# Reading an Acidic Helix: An Antibody Fv Against Archaeal uS10

The surface in question was one face of the archaeal small ribosomal subunit protein uS10. An exposed helix, rich in acidic and polar side chains, formed its centre, and a strand studded with arginines ran along one edge. The binder was an antibody Fv, with heavy chain VH and light chain VL, and both chains reached this face.

No molecule described here was ever made or assayed: the structures and the effects on binding alike were computed.

Target, uS10: MKSYIKIRLEADNPEELQYVIDQIMQVAQAYNMKVVGPVPLPTKELKIVTRRTPCGDGSDTYETWRKRIRKRYITIYGDDKSIRNLLKIKVPPTVYIKIKMGQNKAK

Starting binder, VH and VL: VH: EVQLVQSGAEVKKPGESLKISCRGSGYKSGSTYLGWVRQMPGKGLEWMGIIYTYYNYIRYSPSFQGQVTISADKSINTAYLQWSSLKASDTAMYYCARIGFNDNDDFRGLKYWGQGTLVTVSS VL: DIQMTQSPSSLSASVGDRVTITCRASQSNNLIINWYQQKPGKTPKLLIYATDKLVSGVPSRFSGSGSGTDFTLTISSLQPEDFATYYCQQHGYAFLYSFGQGTKVEIK

Co-folded model of the target and the binder:
């Protein structure tokens, strides 16, 4: 095994995130590539607290709006030919993907 | 709350076609995984396959590849399980199920279950 | 394809007993195991997810553990409502799930 690919995925929709992960895993399994992960990275949570009914005095009511950005990190080992099959995956526009490639030289 | 309502029981003869349904509510339609589980009379649970309805992404268990068709209509939040030619061995309870996710975990357990559709295939 | 084998296939126990059900995978791959309870005529119910995490609302007498190829479900003190069939399920990426054959827990 000479090559690896490191994939970072981020999305606010866990189903779409899982859809990309499952495609990656399906390709890796079909071509006998070794997979490390998916490793969950810390979820970024965005909170927006707003006052409902801003009448001024006395009683405040609040609304909380949350957006959670889930992050996964996957490393795949294989030869260059096998790794090229990862081009078959479909990535929704709502899923952020970052890819780094390299070669793992055994000692 | 997540609810899965399946179509009613079916009594069929060998060679007939059948399409059973699973309609979901309490989640965003067209953006979910729905899976199918078979349980033959007196037997255990068997994984059949799953569909991600938004992209029509389907994965079958090897035992069921080519035996059934999984499909969905995301506009009505409904998944389907279909046979082109039923066999007596298809007699079973069929469950649909939805994967649960929690906030930060890859929670892929079958948390939500339909009530089941009993399919009886006999001459 | 990963096959899951449960042991025992059935057991008899008394209320208050500690019950252990094992599930063995045919291969060792960073497996995650879910556990389900099914009573006769009822739909399955998820008890344990991610090998050792308890679903909200499930009694704390249930616990899961294991790694590699060997996983267990433990009921620390069996109650009358716990007589059921229990299934393990391996959580495969790319949705290559499989269930164990089930373990029936009966009253002694």
């Amino acid at each position: 095994m000479k090559s690896y690919i490191k994939i970072r995925l981020e999305a606010d929709n866990p189903e779409e995130l899982q859809y990309v992960i499952d495609q990656i895993m399906q390709v890796a399994q079909a071509y006998n590539m070794k997979v490390v992960g998916p490793v969950p990275l810390p979820t970024k949570e965005l909170k927006i607290v707003t006052r409902r009914t801003p009448c001024g005095d006395g009683s405040d009511t609040y609304e909380t709006w949350r957006k959670r950005i889930r992050k996964r990190y996957i490393t795949i080992y294989g030869d260059d030919k096998s790794i090229r099959n990862l081009l078959k995956i479909k990535v929704p526009p709502t899923v952020y993907i970052k890819i780094k490639m390299g070669q793992n030289k055994a000692k | 709350e997540v609810q899965l309502v399946q179509s009613g029981a079916e009594v069929k003869k060998p060679g007939e076609s059948l399409k059973i349904s699973c309609r979901g509510s309490g989640y965003k339609s067209g953006s979910t995984y729905l899976g199918w589980v078979r349980q033959m009379p007196g037997k255990g649970l068997e994984w059949m396959g799953i569909i991600y309805t938004y992209y029509n992404y389907i994965r079958y268990s090897p035992s069921f590849q080519g035996q059934v068709t999984i499909s969905a209509d995301k506009s009505i939040n409904t998944a389907y399980l279909q046979w082109s030619s039923l066999k007596a061995s298809d007699t079973a309870m069929y469950y649909c199920a939805r994967i649960g996710f929690n906030d930060n975990d890859d929670f892929r357990g079958l948390k939500y279950w339909g009530q089941g559709t009993l399919v009886t295939v006999s001459s | 394809d990963i096959q899951m084998t449960q042991s025992p296939s059935s057991l008899s126990a008394s209320v208050g007993d500690r019950v252990t059900i094992t599930c063995r995978a045919s291969q060792s791959n960073n497996l995650i195991i879910n556990w389900y309870q099914q009573k006769p005529g009822k739909t399955p119910k998820l008890l344990i997810y991610a090998t050792d995490k308890l679903v909200s609302g499930v009694p704390s007498r249930f616990s899961g553990s294991g790694s590699g190829t060997d996983f267990t479900l433990t009921i620390s003190s069996l109650q009358p409502e716990d007589f059921a069939t229990y299934y393990c399920q391996q959580h495969g990426y790319a949705f290559l799930y499989s269930f164990g054959q089930g373990t029936k827990v009966e009253i002694k």

Residues are numbered sequentially along each chain as shown, not by an antibody scheme.

On the target, E15, E16, Q18, Y19, D22, Q23 and Q26 supplied most of the helical surface, with P14 at its start and M25 further along. R68, R70 and R72 made up the basic strand, and P38 and P92 lay in flanking loops. In the starting model, VH Y33, Y52, Y55 and Y57 spread over the helix, while VH R98 and R108 formed salt bridges with E15 and D22. VH D103 paired with R68. VL Y93 and F95 covered M25, P38 and D22. Each mutant below was compared with the template, the best design up to that point.

## 1. VH Y52K + R59H

The Y52K + R59H mutant was predicted to bind the target worse than the template, which was kept. In the template, Y52 lay against target residues E15, E16 and Y19, and R59 against Q26. The model placed neither new side chain reliably, so its contacts could not be read. Lysine might have been expected to suit two glutamates, but it gave up an aromatic ring beside Y19, a plausible cost. The two substitutions came together, so their shares are unknown.

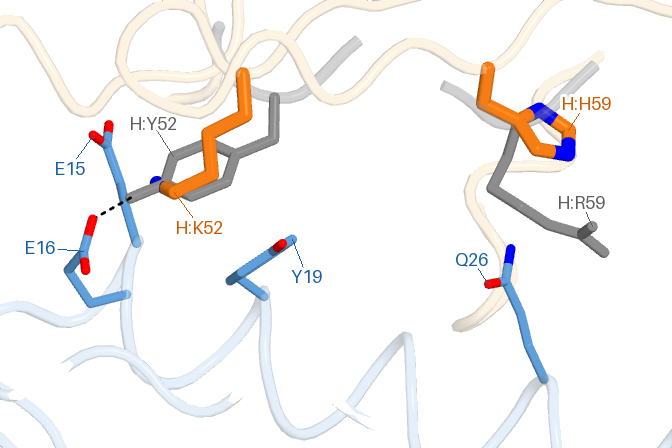
VH Y52K and R59H near target residues E15, E16, Y19 and Q26, with the old side chains in gray, the new in orange and the target's in blue. Dashes in these pictures mark polar contacts in a single prediction; the text counts only contacts that most of the models share.

## 2. VH Y33F

The predicted affinity class for Y33F was improved, and the mutant became the template. Y33 had packed against target E15 and Q18 while hydrogen bonding to D22 and to the backbone of Y19. F33 lost both hydrogen bonds but kept the packing and extended it to Y19. Elsewhere, VH Y57 gained a hydrogen bond to D22, as did the backbone of VL F95. The less polar ring probably suited a site dominated by packing, though the contacts alone do not settle why the exchange paid.

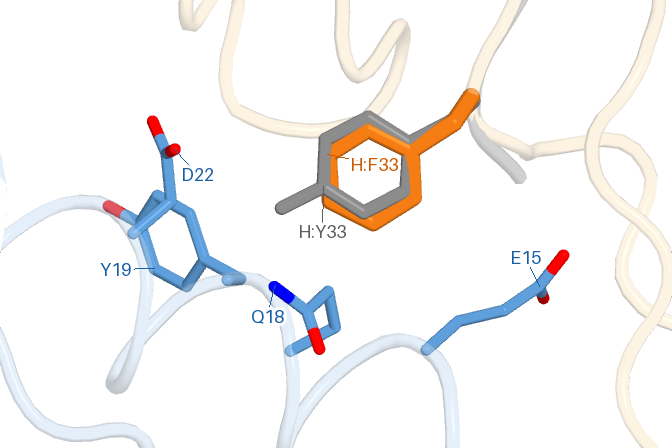
VH Y33F near target residues E15, Q18, Y19 and D22.

## 3. VH F101Y + VL A94S

The lesson of F101Y + A94S was that binding improved, at least by prediction, and the pair was carried forward. VH Y101 still covered target P14 and E15 but no longer touched Q18. VL S94 settled against M25, which A94 had only grazed. Around them, VL N30 gained a hydrogen bond to the backbone of G37 and the backbone of VL Y93 gained one to Q18, while Y93 lost its packing on M25 and VH D103 its salt bridge with R68. With gains and losses so mixed, the contacts do not explain the result, nor can either substitution be credited alone.

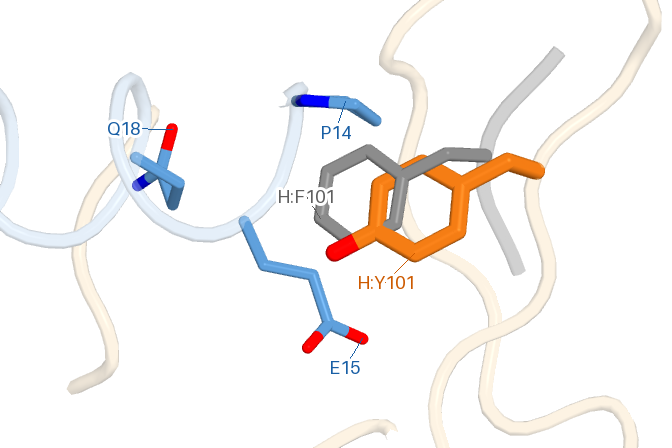
VH F101Y near target residues P14, E15 and Q18.

## 4. VH R108G + VL S94A

The R108G + S94A mutant was predicted to bind far worse, and the template stayed. VH R108 had packed on target Q18 and hydrogen bonded to it; VL S94 had rested on M25. Neither replacement was placed reliably. Glycine has no side chain with which to replace arginine's contacts, so a loss at 108 is a reasonable inference. However, S94A reversed an earlier change at the same time, and its share was not isolated.

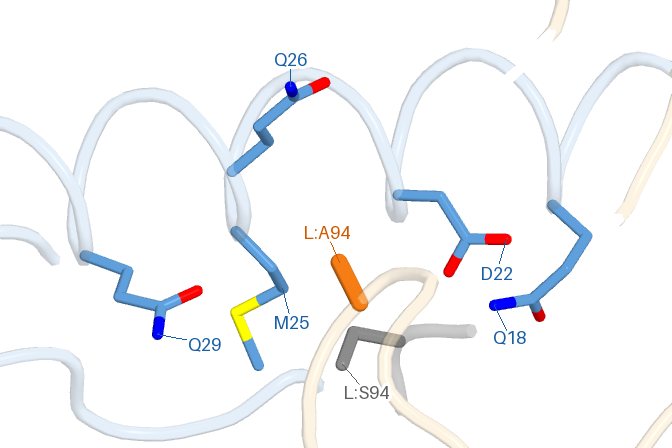
VL S94A near target residues Q18, D22, M25, Q26 and Q29.

## 5. VH Y54R + Y55R

The computed affinity class for Y54R + Y55R was improved, and this mutant became the template. Y54 had made no lasting contact with the target, whereas R54 packed on E16 and formed a salt bridge with it. Y55 had hydrogen bonded to E16 and lain against Y19 and P92; R55 kept that packing and added its own salt bridge with E16. VH Y52 also gained a hydrogen bond to E16, while VH D106 lost its packing on R72. Positive charge beside an acidic residue probably helped, but the two arginines were not tested separately.

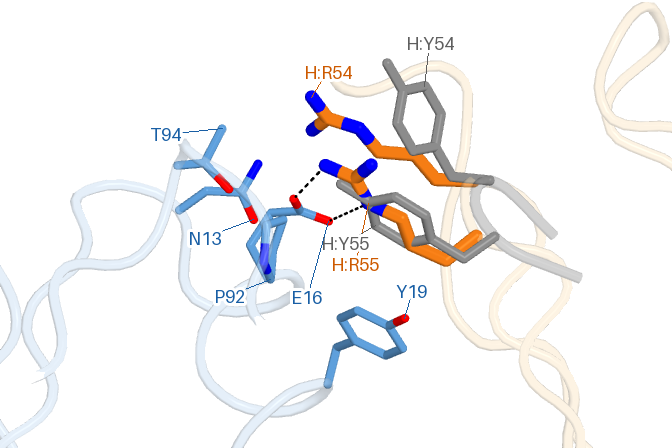
VH Y54R and Y55R near target residues N13, E16, Y19, P92 and T94.

## 6. VH D105I + D106S

What D105I + D106S taught was that binding deteriorated in the prediction, so the template was retained. D105 had packed on target R70 and formed a salt bridge with it, its backbone hydrogen bonding to R72; D106 had formed a salt bridge with R72. I105 only skimmed R72, and S106 made no lasting contact. The backbone of VH D103 gained a hydrogen bond to R72, but VH T32 lost one to E15. Removing both negative charges opposite two arginines is the likeliest cause, although the pair cannot show which mattered more.

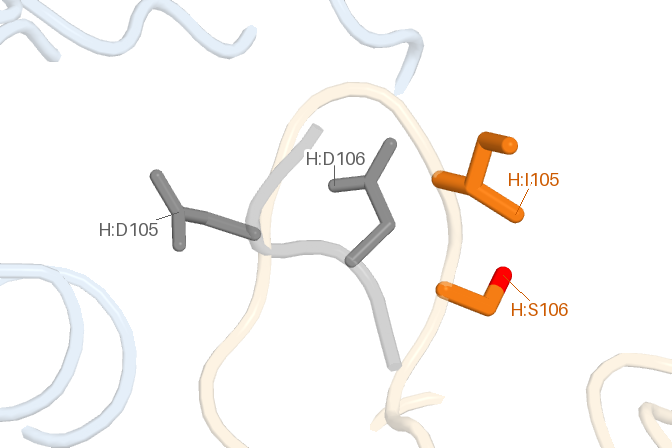
VH D105I and D106S, with the old binder laid onto the new pose and no target residue close enough to be drawn.

## 7. VH Y52E

The Y52E mutant was predicted to bind the target far worse, and the template stood. Y52 had packed on target E15, E16 and Y19 and hydrogen bonded to E16. E52 kept none of these contacts and placed a negative charge close to the like charge of E16. VH R54 also lost its packing on E16. Repulsion between the two glutamates, added to the loss of the aromatic ring, offers a simple explanation.

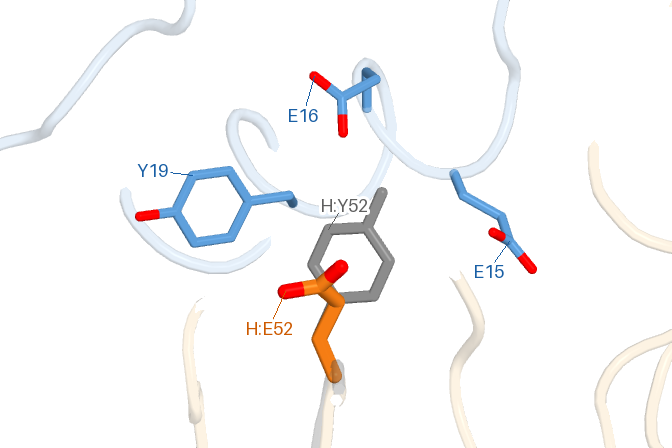
VH Y52E near target residues E15, E16 and Y19.

## 8. VH D106N

The predicted affinity class for D106N was unaltered, and the template was kept. D106 had formed a salt bridge with target R72; N106, similar in size but uncharged, only brushed it. Losing this single charge pair therefore appeared to cost little, perhaps because D105 still faced the same basic strand.

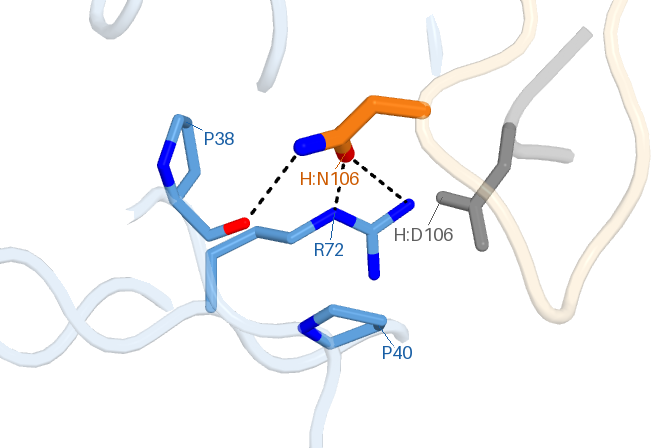
VH D106N near target residues P38, P40 and R72.

## 9. VH R55L

For R55L, the takeaway was a predicted deterioration in binding, and the template remained. R55 had formed a salt bridge with target E16 and packed on Y19 and P92. L55 held only the packing on Y19. Nearby, VH Y52 lost its packing on Y19 and VH R54 its packing on E16. Leucine is nonpolar and could not replace the charge opposite E16, which probably accounts for at least part of the loss.

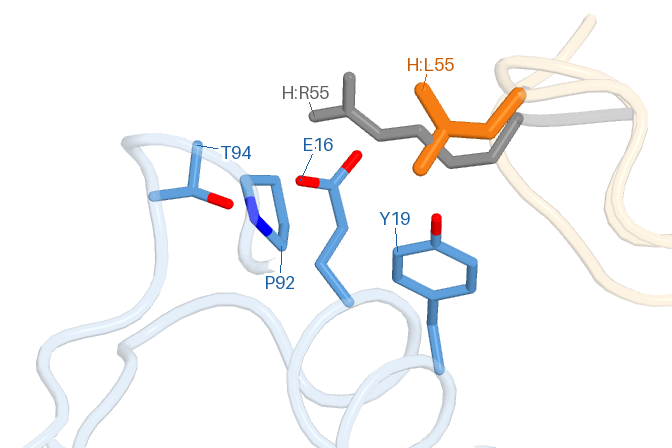
VH R55L near target residues E16, Y19, P92 and T94.

## 10. VH Y57L + D103M

The Y57L + D103M mutant was predicted to bind far worse, and it was not carried forward. Y57 had packed on target Y19, D22 and Q23, with hydrogen bonds to D22, Q26 and the backbone of Q23. D103 had only grazed R68. Neither new side chain was placed reliably. Leucine cannot form side-chain hydrogen bonds, so Y57L was a likely source of harm, but D103M was not separated from it.

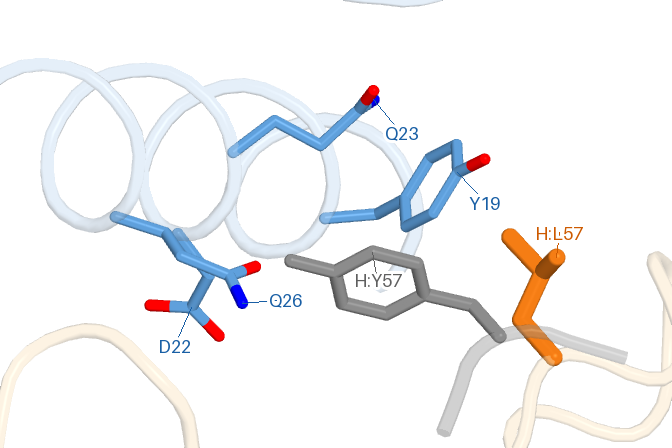
VH Y57L near target residues Y19, D22, Q23 and Q26.

## 11. VH Y57N

The modelled affinity class for Y57N was compromised, and the template stayed. Here position 57 changed alone. Asparagine is polar, yet N57 kept only the packing on target Y19 and lost every hydrogen bond Y57 had made. VL Y93 gained packing on M25 as VL S94 lost it, and VH T32 lost its hydrogen bond to E15. The smaller side chain, lacking an aromatic ring, was probably a poor substitute.

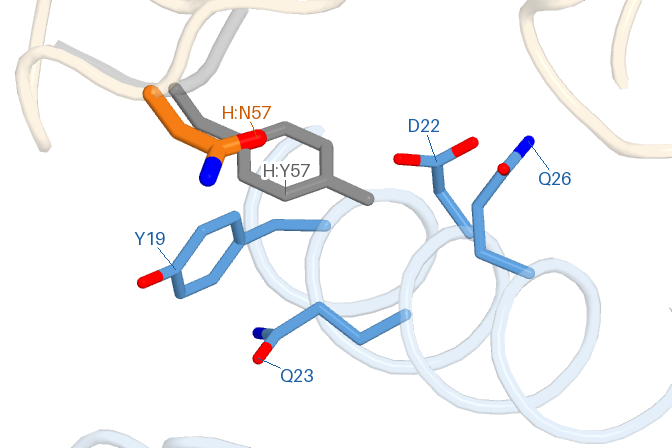
VH Y57N near target residues Y19, D22, Q23 and Q26.

## 12. VH F33D + Y57L

The takeaway for F33D + Y57L was that binding deteriorated greatly, according to the prediction, and the template held. F33 had packed on target E15 and Y19; D33 instead brought a negative charge close to E15. L57 retained packing on Y19 but none of tyrosine's hydrogen bonds. New contacts included a salt bridge from VH R54 to E15, while VH Y52 lost both its packing on E16 and its hydrogen bond to it. Like-charge repulsion at 33 and lost polar contacts at 57 could both have contributed.

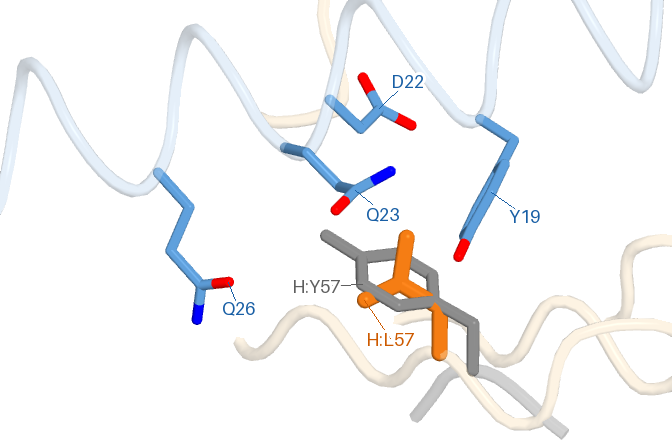
VH Y57L near target residues Y19, D22, Q23 and Q26.

## 13. VH D103S

The D103S mutant was predicted to bind about as well as the template, which was kept. D103 had hardly touched target R68, and the backbone of S103 formed a hydrogen bond to it. VH T32 lost its hydrogen bond to E15. With so little contact at the outset, removing the aspartate's charge had little to disturb.

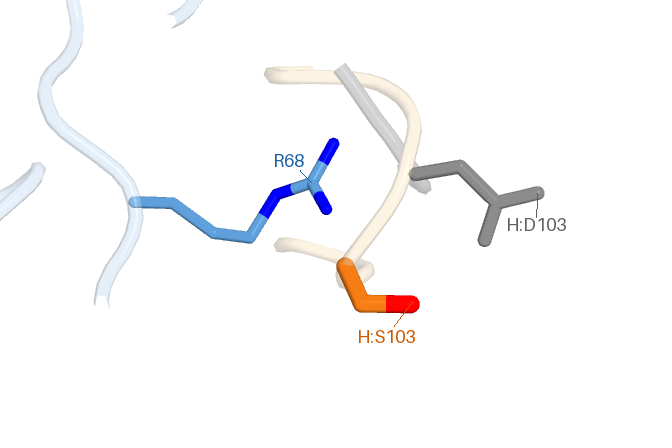
VH D103S near target residue R68.

## 14. VH D105G

The predicted affinity class for D105G was unaltered, and the template was retained. D105 had packed on target R70 and formed a salt bridge with it. G105 lost both but kept its backbone hydrogen bond to R72. The backbones of VH D103 and N104 gained hydrogen bonds to R70 and R72, while VL N30 lost one to the backbone of G37. The new backbone contacts may have offset the missing side chain.

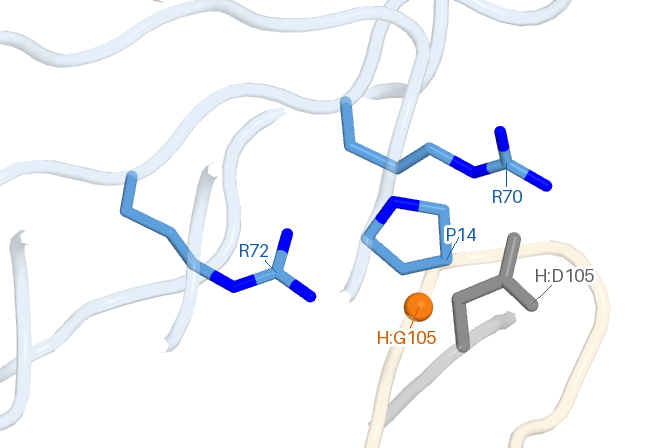
VH D105G near target residues P14, R70 and R72.

## 15. VH S31L + R55N

For S31L + R55N, the takeaway was a large predicted deterioration in binding, so the template stood. S31 had only skimmed target E15, whereas R55 had held E16 by a salt bridge and packed on Y19 and P92. Neither replacement was placed reliably. Asparagine carries no charge to pair with E16, a likely part of the loss, but the contribution of S31L remains unknown.

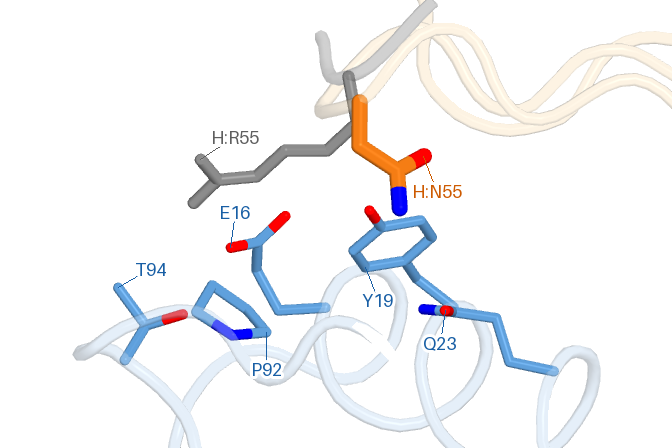
VH R55N near target residues E16, Y19, Q23, P92 and T94, with the mutant laid onto the earlier design's pose.

## 16. VH Y57K

The Y57K mutant was predicted to bind worse than the template, which was kept. K57 still packed on target Y19 but lost the contacts with D22 and Q23 and the hydrogen bond to Q26. VH R59 gained a hydrogen bond to Q26. Although lysine's positive charge might have suited D22, no such contact formed, and it probably could not replace a polar aromatic ring.

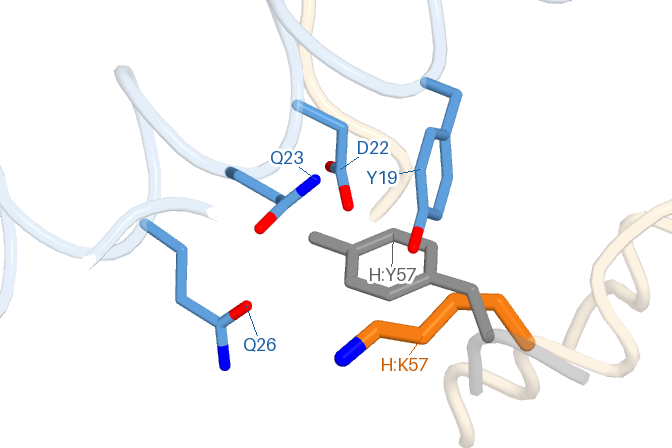
VH Y57K near target residues Y19, D22, Q23 and Q26.

## The resulting design

The best design was the template set by Y54R + Y55R, which also carried VH Y33F, VH F101Y and VL A94S. It was predicted to bind far better than the starting Fv.

Final binder, VH and VL: VH: EVQLVQSGAEVKKPGESLKISCRGSGYKSGSTFLGWVRQMPGKGLEWMGIIYTRRNYIRYSPSFQGQVTISADKSINTAYLQWSSLKASDTAMYYCARIGYNDNDDFRGLKYWGQGTLVTVSS VL: DIQMTQSPSSLSASVGDRVTITCRASQSNNLIINWYQQKPGKTPKLLIYATDKLVSGVPSRFSGSGSGTDFTLTISSLQPEDFATYYCQQHGYSFLYSFGQGTKVEIK

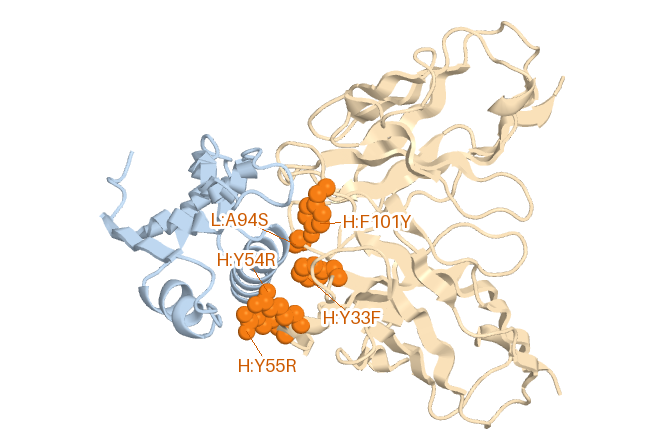
The whole final complex, with the target in pale blue, the binder in pale orange and the side chains that differ from the start as orange spheres.

## What this target wants from a binder

The predictions favor a heavy chain that lays aromatic rings on the helix and sets positive charge beside its acids. VH 57 was the clearest case: tyrosine outperformed asparagine and lysine in single substitutions, and both mutants containing leucine fared badly. A ring that can also hydrogen bond seems to be needed there, near target Y19, D22, Q23 and Q26. At VH 52, tyrosine was favored over glutamate; lysine also did poorly, though alongside R59H. At VH 33, phenylalanine was preferred to tyrosine, and aspartate appeared in a far weaker double mutant.

Beside E16, arginine at VH 55 was favored over leucine, and the double mutant with asparagine points the same way. Arginine at VH 54 is promising but was never isolated. VH 108 may also want arginine, with the same doubt.

Opposite the basic strand, VH 103, 105 and 106 each tolerated the loss of an aspartate singly, but changing 105 and 106 together was unfavorable. At least one acid there seems prudent. Tyrosine at VH 101 and serine at VL 94 arrived as a pair, so their separate value is open. Above all, the predictions advise against negative charge facing E15 and E16, and against trading the tyrosine at VH 57 for a side chain that keeps only its packing on Y19.